# Mutations in a helical minibinder against a ribosomal RNA assembly protein

The starting design was a 65-residue minibinder, modelled with two helices lying against its target, a ribosomal RNA assembly protein. Every structure and binding effect described here was predicted by computation, not measured.

Target sequence: MIKNVKIPEERLPVLIGKNGATKRSIQRKTKTKITAGEEEIIIDGESIGVLDAESVIKAIGRGFSPVHAELLMDEENTLVIIELPKGEKTQKRLKSRLIGTRGKSRRNIERLTGTYISVYGKTVSLIGKYGNVSLAEQAIQKIIKGIPHRFVYEFLEARQDEREEKS

Starting design: QMTAEELRAQIAPNKRYLAELKEEAARDGGSAELEEEIRDVERDIRILEKVLAFLEEKEREAAAQ

Folding the sequences together gives this model.
């Protein structure tokens, strides 16, 4: 299988890594060949490995560290990419609300849901287990709609107790 | 949010690794796999250098304000 994927050029150094180690590690773990080009990244290998590598590379492109992106090799984890509403002024305001003072809002949502969140460019992206990501996405949509953070945290806290009880 | 300085620091080890691969090829006569890895590392360095040129231009513009 061969797949092409595109990420922002400024993220290509993150994909390659120091001494090329990041790209080599992904290739080894997925049993794929990853060729970074100016226009696209080409992934060649067996179907499952190519899909895993594609997910990891997309996550790096959305601002995740390689360490967090590589969690997507575990089938329990998923990546969700949320496009922010159009408009530079709106996007800047929403990113500020989502991150919060010194990143506090983002970290609170991550802690309450067991997810990793990346605010990058025109997107907010999530990595984690399916149920956890579903909750985190709901929290993010509430913030986008303008719901005050304290009500969003109360929503998550109520669901955190329910989630932990079922584990 | 990598700076040009940080990217320069990343490029140097990649060039060192490329040099090591080329020395191995010269010593042992090379293989299809080794030659392909050399080409891959050369492509990676070319990409990193293009990104560096972009960052340097951006930093120079910001400093000149």
């Amino acid at each position: 299988m061969i797949k092409n994927v595109k990420i922002p050029e400024e993220r290509l150094p993150v994909l390659i890594g120091k001494n090329g180690a990041t790209k080599r590690s992904i290739q080894r773990k997925t049993k794929t060949k990853i060729t970074a080009g100016e226009e696209e990244i080409i992934i060649d290998g067996e179907s499952i490995g190519v899909l895993d590598a594609e997910s990891v590379i997309k996550a790096i492109g959305r601002g995740f560290s390689p360490v967090h992106a590589e969690l997507l090799m575990d089938e329990e984890n998923t990546l969700v990419i949320i496009e922010l509403p159009k408009g530079e002024k709106t996007q800047k305001r929403l990113k500020s609300r989502l991150i919060g003072t010194r990143g506090k809002s983002r970290r609170n949502i991550e802690r309450l849901t067991g997810t990793y969140i990346s605010v990058y460019g025109k997107t907010v992206s999530l990595i984690g287990k399916y149920g956890n990501v579903s909750l985190a996405e709901q929290a993010i949509q509430k913030i986008i709609k303008g719901i005050p953070h304290r009500f969003v945290y109360e929503f998550l806290e109520a669901r955190q107790d329910e989630r932990e009880e079922k584990s | 949010q990598m700076t040009a300085e940080e990217l320069r620091a990343q490029i140097a080890p990649n060039k060192r690794y490329l040099a090591e691969l080329k020395e191995e090829a010269a010593r042992d006569g090379g293989s299809a796999e080794l030659e392909e890895e050399i080409r891959d590392v050369e492509r990676d360095i070319r990409i990193l250098e293009k990104v560096l040129a972009f960052l340097e231009e951006k930093e120079r513009e910001a400093a000149a304000q």

Binder residues M2, L7, Q10, L48 and V51 gathered around target P13, and Q10 hydrogen-bonded to the target backbone at P13 and G17. Further along helix 1, binder P13 and N14 met target N19, and binder Y17 lay against target R24. On helix 2, binder D44 and L48 covered target I16, while I47 rested on target L12, A36 and G37. Salt bridges joined binder E36 to target K33, binder D40 and D44 to target K23, and binder K50 to target E38.

Each mutant was compared with its parent sequence, the best design up to that point.

## I47V

I47V, in helix 2, left predicted binding about unchanged and was not retained. Valine kept the contact with target L12 but no longer reached A36 or G37, and binder P13 lost its contact with target N19. A smaller branched side chain that still met target L12 appeared to be sufficient.

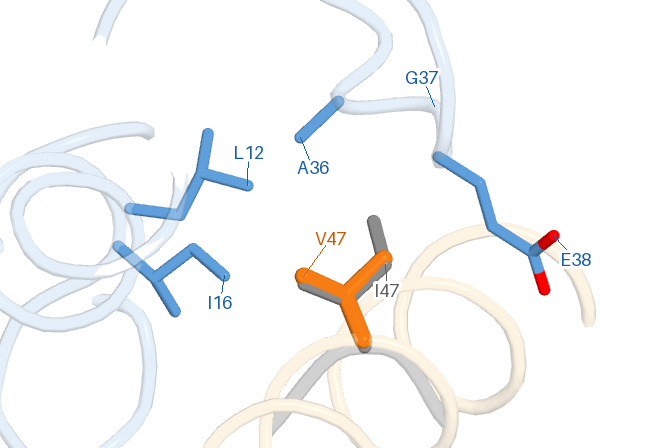
Binder I47V, with the old side chain in gray, the new one in orange, and target L12, I16, A36, G37 and E38 in blue. These views use one predicted model apiece and draw its polar contacts as dashes; some don't hold up in repeat predictions, and the text doesn't count them.

## E37L

The E37L mutant ranked level with the parent sequence, which stayed in place. The helix 2 glutamate had only grazed target R24, and leucine made no lasting target contact. The contact between binder P13 and target N19 was also lost. The negative charge at binder position 37 apparently contributed little.

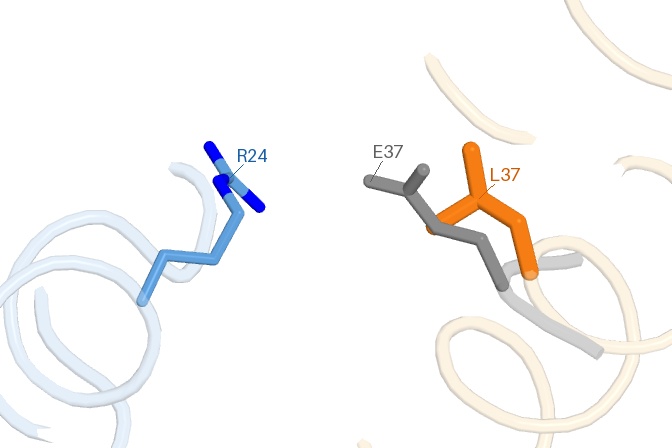
Binder E37L beside target R24.

## V51H

V51H was predicted to weaken binding and was discarded. Valine had contacted target P13 from helix 2, whereas histidine lay against target E10 instead. A compact aliphatic side chain probably suited the nonpolar proline ring better than the larger, more polar imidazole did.

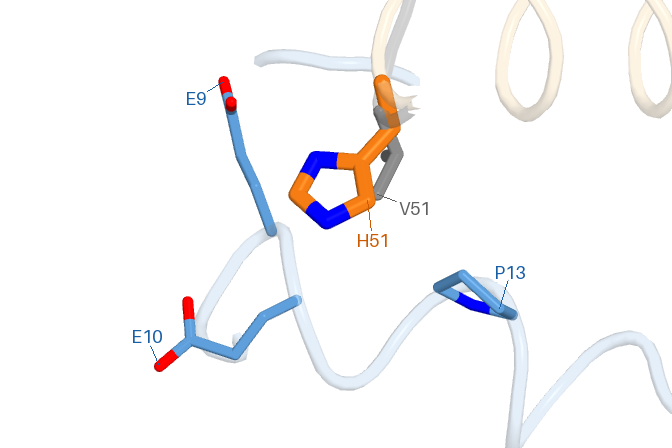
Binder V51H with target E9, E10 and P13.

## R43E and D44I

Together, R43E and D44I produced a large predicted loss, and neither was kept. In the parent's helix 2, R43 touched target T35 near the like-charged K33, while D44 contacted target I16 and formed a salt bridge with K23. The mutant could not be placed reliably on the target, so its contacts were unknown. Isoleucine cannot form that salt bridge, which may have contributed, but the two mutations were not separated.

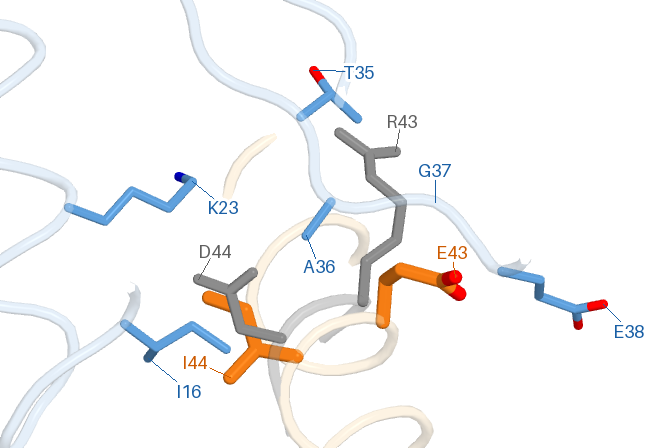
Binder R43E and D44I with target I16, K23, T35, A36, G37 and E38.

## L7F and E37Y

The mutant carrying L7F and E37Y ranked far worse and was dropped. Binder L7, in helix 1, had been part of the cluster around target P13, while binder E37 had only brushed target R24. No dependable binding arrangement emerged for the mutant. Phenylalanine may have crowded the cluster, although an effect of the tyrosine could not be excluded.

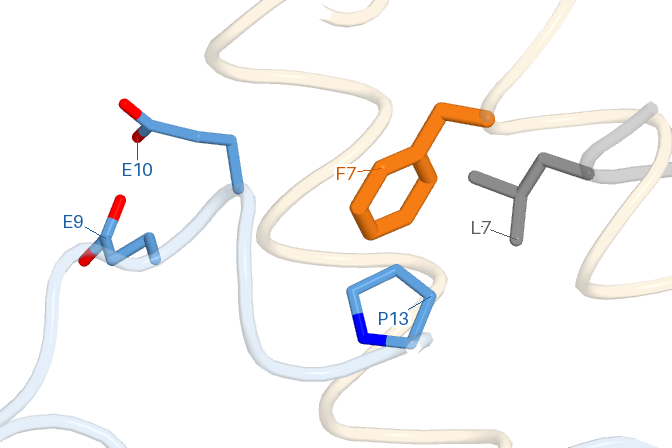
Binder L7F near target E9, E10 and P13.

## D40E

The predicted effect of D40E was negative, so aspartate stayed at this helix 2 position. Glutamate preserved the salt bridge with target K23, and the only contact lost was between binder P13 and target N19. Because neutral mutants had lost that contact too, the contacts did not explain the result. The longer, more flexible side chain may have held the lysine less favorably.

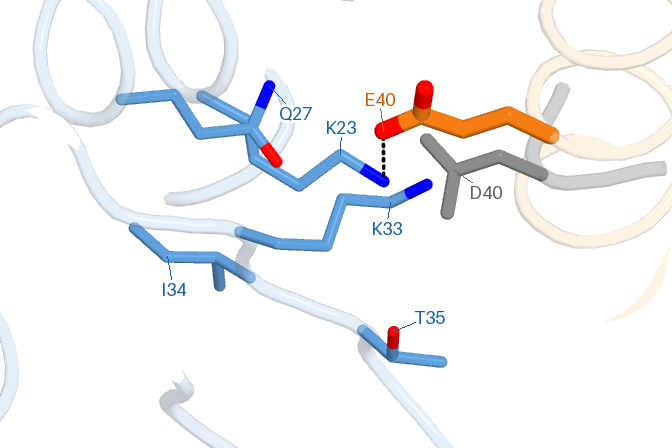
Binder D40E with target K23, Q27, K33, I34 and T35.

## Y17W

Y17W had no clear effect on predicted affinity and was not adopted. Tyrosine had rested against target R24 from helix 1, and tryptophan made only glancing contact with it. Aromatic rings can interact favorably with arginine, but this pairing seemed to add little.

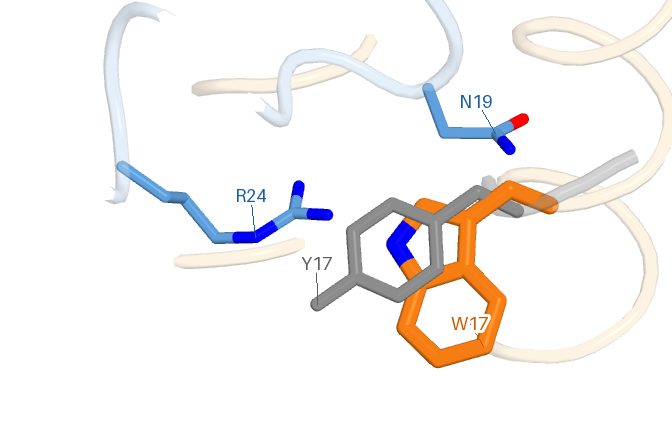
Binder Y17W with target N19 and R24.

## D44F and I47Y

Combining D44F with I47Y was expected to reduce affinity sharply, and the parent sequence was kept. Binder D44 had engaged target I16 and K23, and binder I47 had fitted against target L12, A36 and G37. The mutant's position on the target was too uncertain to assign contacts. Aromatic rings one helical turn apart may have been too bulky for this surface, and phenylalanine also removed a charge partner for target K23.

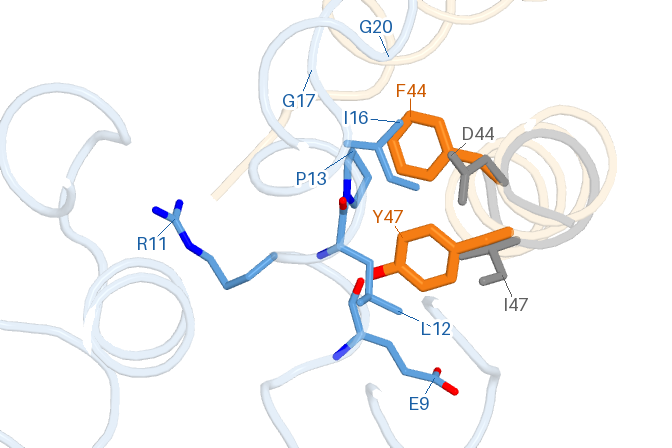
The D44F and I47Y mutant laid onto the parent's pose, with target E9, R11, L12, P13, I16, G17 and G20.

## R43E and D44S

R43E paired with D44S ranked far worse than the parent sequence and was rejected. Serine still touched target I16, but the salt bridge from this position to target K23 was gone. Glutamate gave up the arginine's contact with target T35 and only skimmed A36. In helix 1, Q10 lost its packing against target G17, and binder P13 lost target N19.

Reversing the charge near target K33 might have looked favorable, but no salt bridge formed there. Both R43E mutants also lacked binder D44, so the loss could not be assigned to either position.

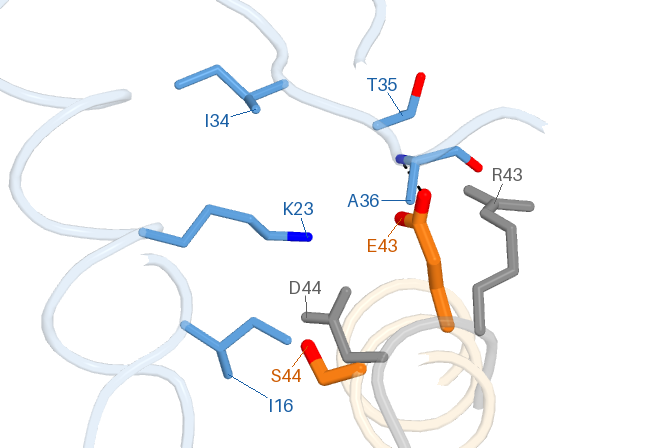
Binder R43E and D44S with target I16, K23, I34, T35 and A36.

## K50R

K50R was predicted to be roughly neutral and was not carried forward. Lysine had contacted target E38 from helix 2 and formed a salt bridge with it, whereas arginine paired with target E9. Binder V51 gained a contact with target E9, while binder E36 lost its bridge to target K33 and binder P13 lost target N19. Either target glutamate seemed an adequate partner for a positive charge here.

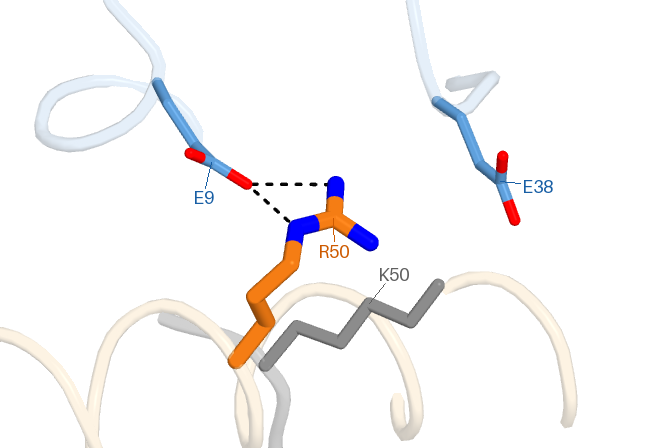
Binder K50R with target E9 and E38.

## E37L and F54M

E37L together with F54M gave a predicted gain, and this mutant became the parent sequence. Binder F54, in helix 2, had made no persistent target contact, but methionine lay against target E9 and E10. Binder L37 again made no lasting contact, and binder P13 drew away from target N19.

Since E37L alone had been neutral, F54M was the likelier source of the gain, though it was not tested by itself. The flexible methionine may have followed the aliphatic parts of the target glutamates more easily than a rigid ring could.

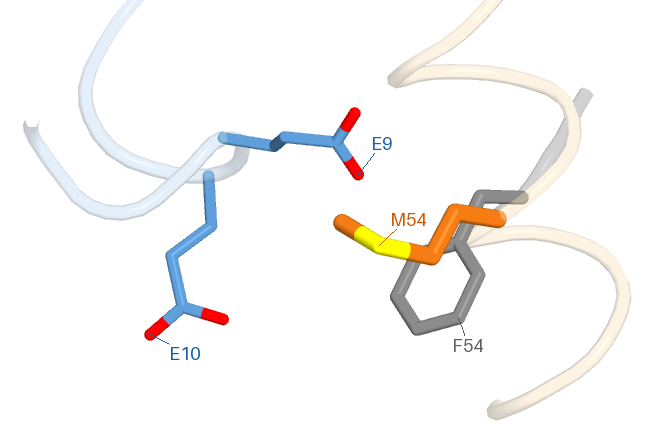
Binder F54M with target E9 and E10.

## D40G and L48A

D40G with L48A was predicted to weaken binding greatly, and the pair was discarded. Glycine removed the salt bridge from position 40 to target K23. Leucine had spanned target P13 and I16, whereas alanine scarcely reached the proline. Binder M2 also lost target P13, Q10 lost its hydrogen bond to target G17, and R43 moved away from target K33.

New contacts from binder P13 to target K18 and from binder N14 to the target N19 backbone did not compensate. Lost charge pairing, reduced nonpolar contact and glycine's tendency to loosen helices could all have contributed.

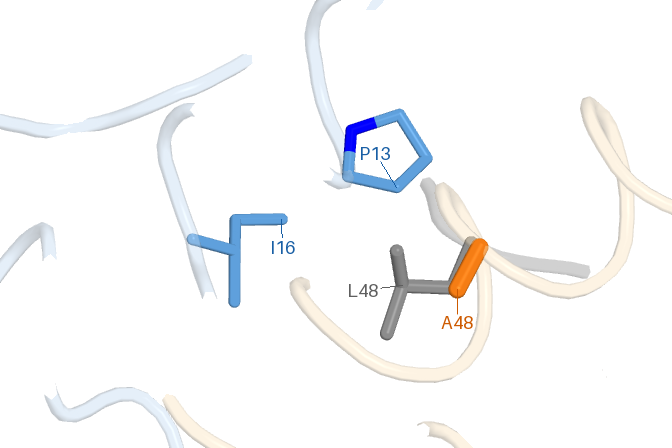
Binder L48A with target P13 and I16.

## L7W

A large predicted loss followed L7W, so leucine was retained. Tryptophan kept the contact with target P13 and added E9 and E10, while binder Y17 and L37 gained target N19 and R24, respectively. However, binder M2 lost target P13, and binder Q10 lost its hydrogen bonds to the target backbone at P13 and G17. The bulky indole probably disturbed this close fit, an interpretation consistent with the earlier mutant containing L7F.

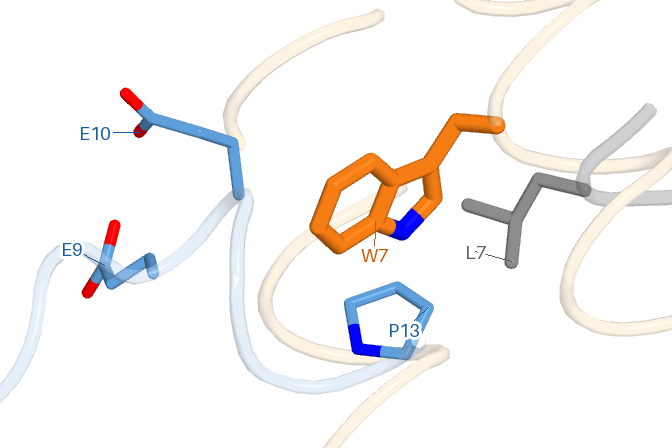
Binder L7W with target E9, E10 and P13.

## E36A and D40H

The predicted effect of E36A plus D40H was strongly negative, and the parent sequence stood. Alanine lost the salt bridge to target K33. Histidine lost the one to target K23 and made only faint contact with target K33 and T35. Binder R43 no longer sat near the like charge of target K33, but any relief was insufficient. The result suggested that these target lysines favored acidic partners on helix 2, without showing which bridge mattered more.

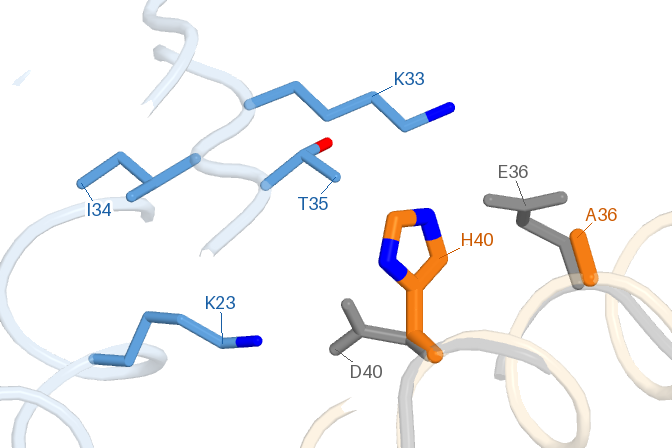
Binder E36A and D40H with target K23, K33, I34 and T35.

## P13N

The binder mutation P13N was expected to enhance affinity and joined E37L and F54M in the parent sequence. Proline and asparagine alike made only marginal contact with target N19. Elsewhere, binder Y17 gained target N19 and binder L37 gained target R24.

Proline lacks the backbone NH needed for helical hydrogen bonding, so replacing it may have let helix 1 settle more favorably. The same new contacts had appeared with L7W, however, so they did not guarantee a gain.

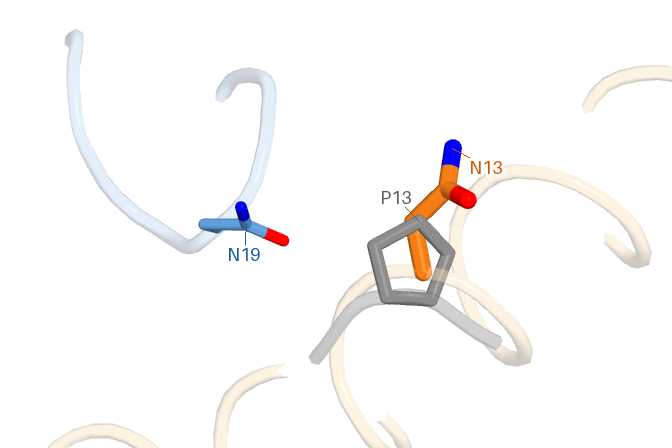
Binder P13N beside target N19.

## K50R

On the updated parent sequence, K50R again ranked about the same and was not kept. Arginine exchanged the lysine's salt bridge with target E38 for one with target E9, this time staying against E38 and hydrogen-bonding to its backbone. The added hydrogen bond brought no evident predicted benefit, suggesting that either basic residue served.

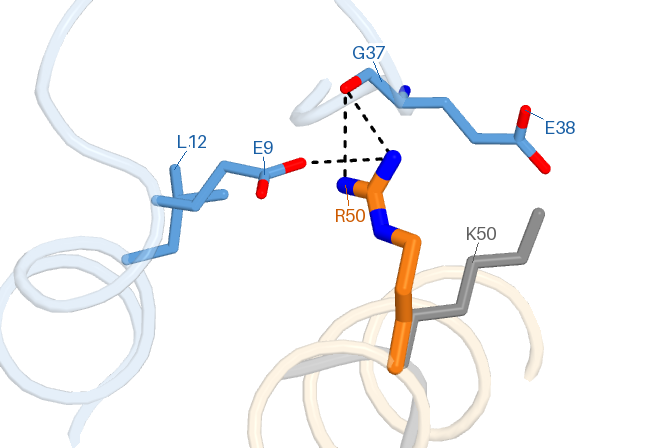
Binder K50R with target E9, L12, G37 and E38.

## The final design and what the predictions favored

The best design carried P13N, E37L and F54M. It ranked far better than the starting design, and its interface was predicted with confidence.

Final sequence: QMTAEELRAQIANNKRYLAELKEEAARDGGSAELEELIRDVERDIRILEKVLAMLEEKEREAAAQ

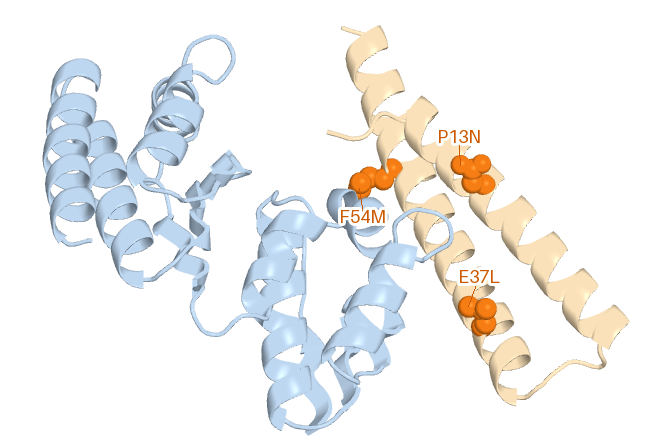
The final complex, with the target in pale blue, the binder in pale orange, and the side chains changed by P13N, E37L and F54M as orange spheres.

The predictions favored a close aliphatic fit around target P13 and I16, supplied by binder L7, L48 and V51, with Q10 hydrogen-bonding to the target backbone. Isoleucine or valine served at binder position 47, against target L12. Beside this patch, they favored acidic residues at binder positions 36, 40 and 44, facing target K33 and K23, with aspartate preferred to glutamate at 40. Near target E9, E10 and E38, they accepted lysine or arginine at binder position 50 and appeared to prefer methionine at 54. Within binder helix 1, asparagine was favored over proline at 13.

The predictions disfavored aromatic bulk at binder position 7 and histidine at 51. They also disfavored every mutant that removed an acidic partner of target K23, although each carried a second mutation. The evidence against reversing the charge at binder position 43, enlarging 47, or trimming 36 or 48 came only from those pairs. Overall, the predictions favored preserving the central fit and its salt bridges while adding contacts at the edges.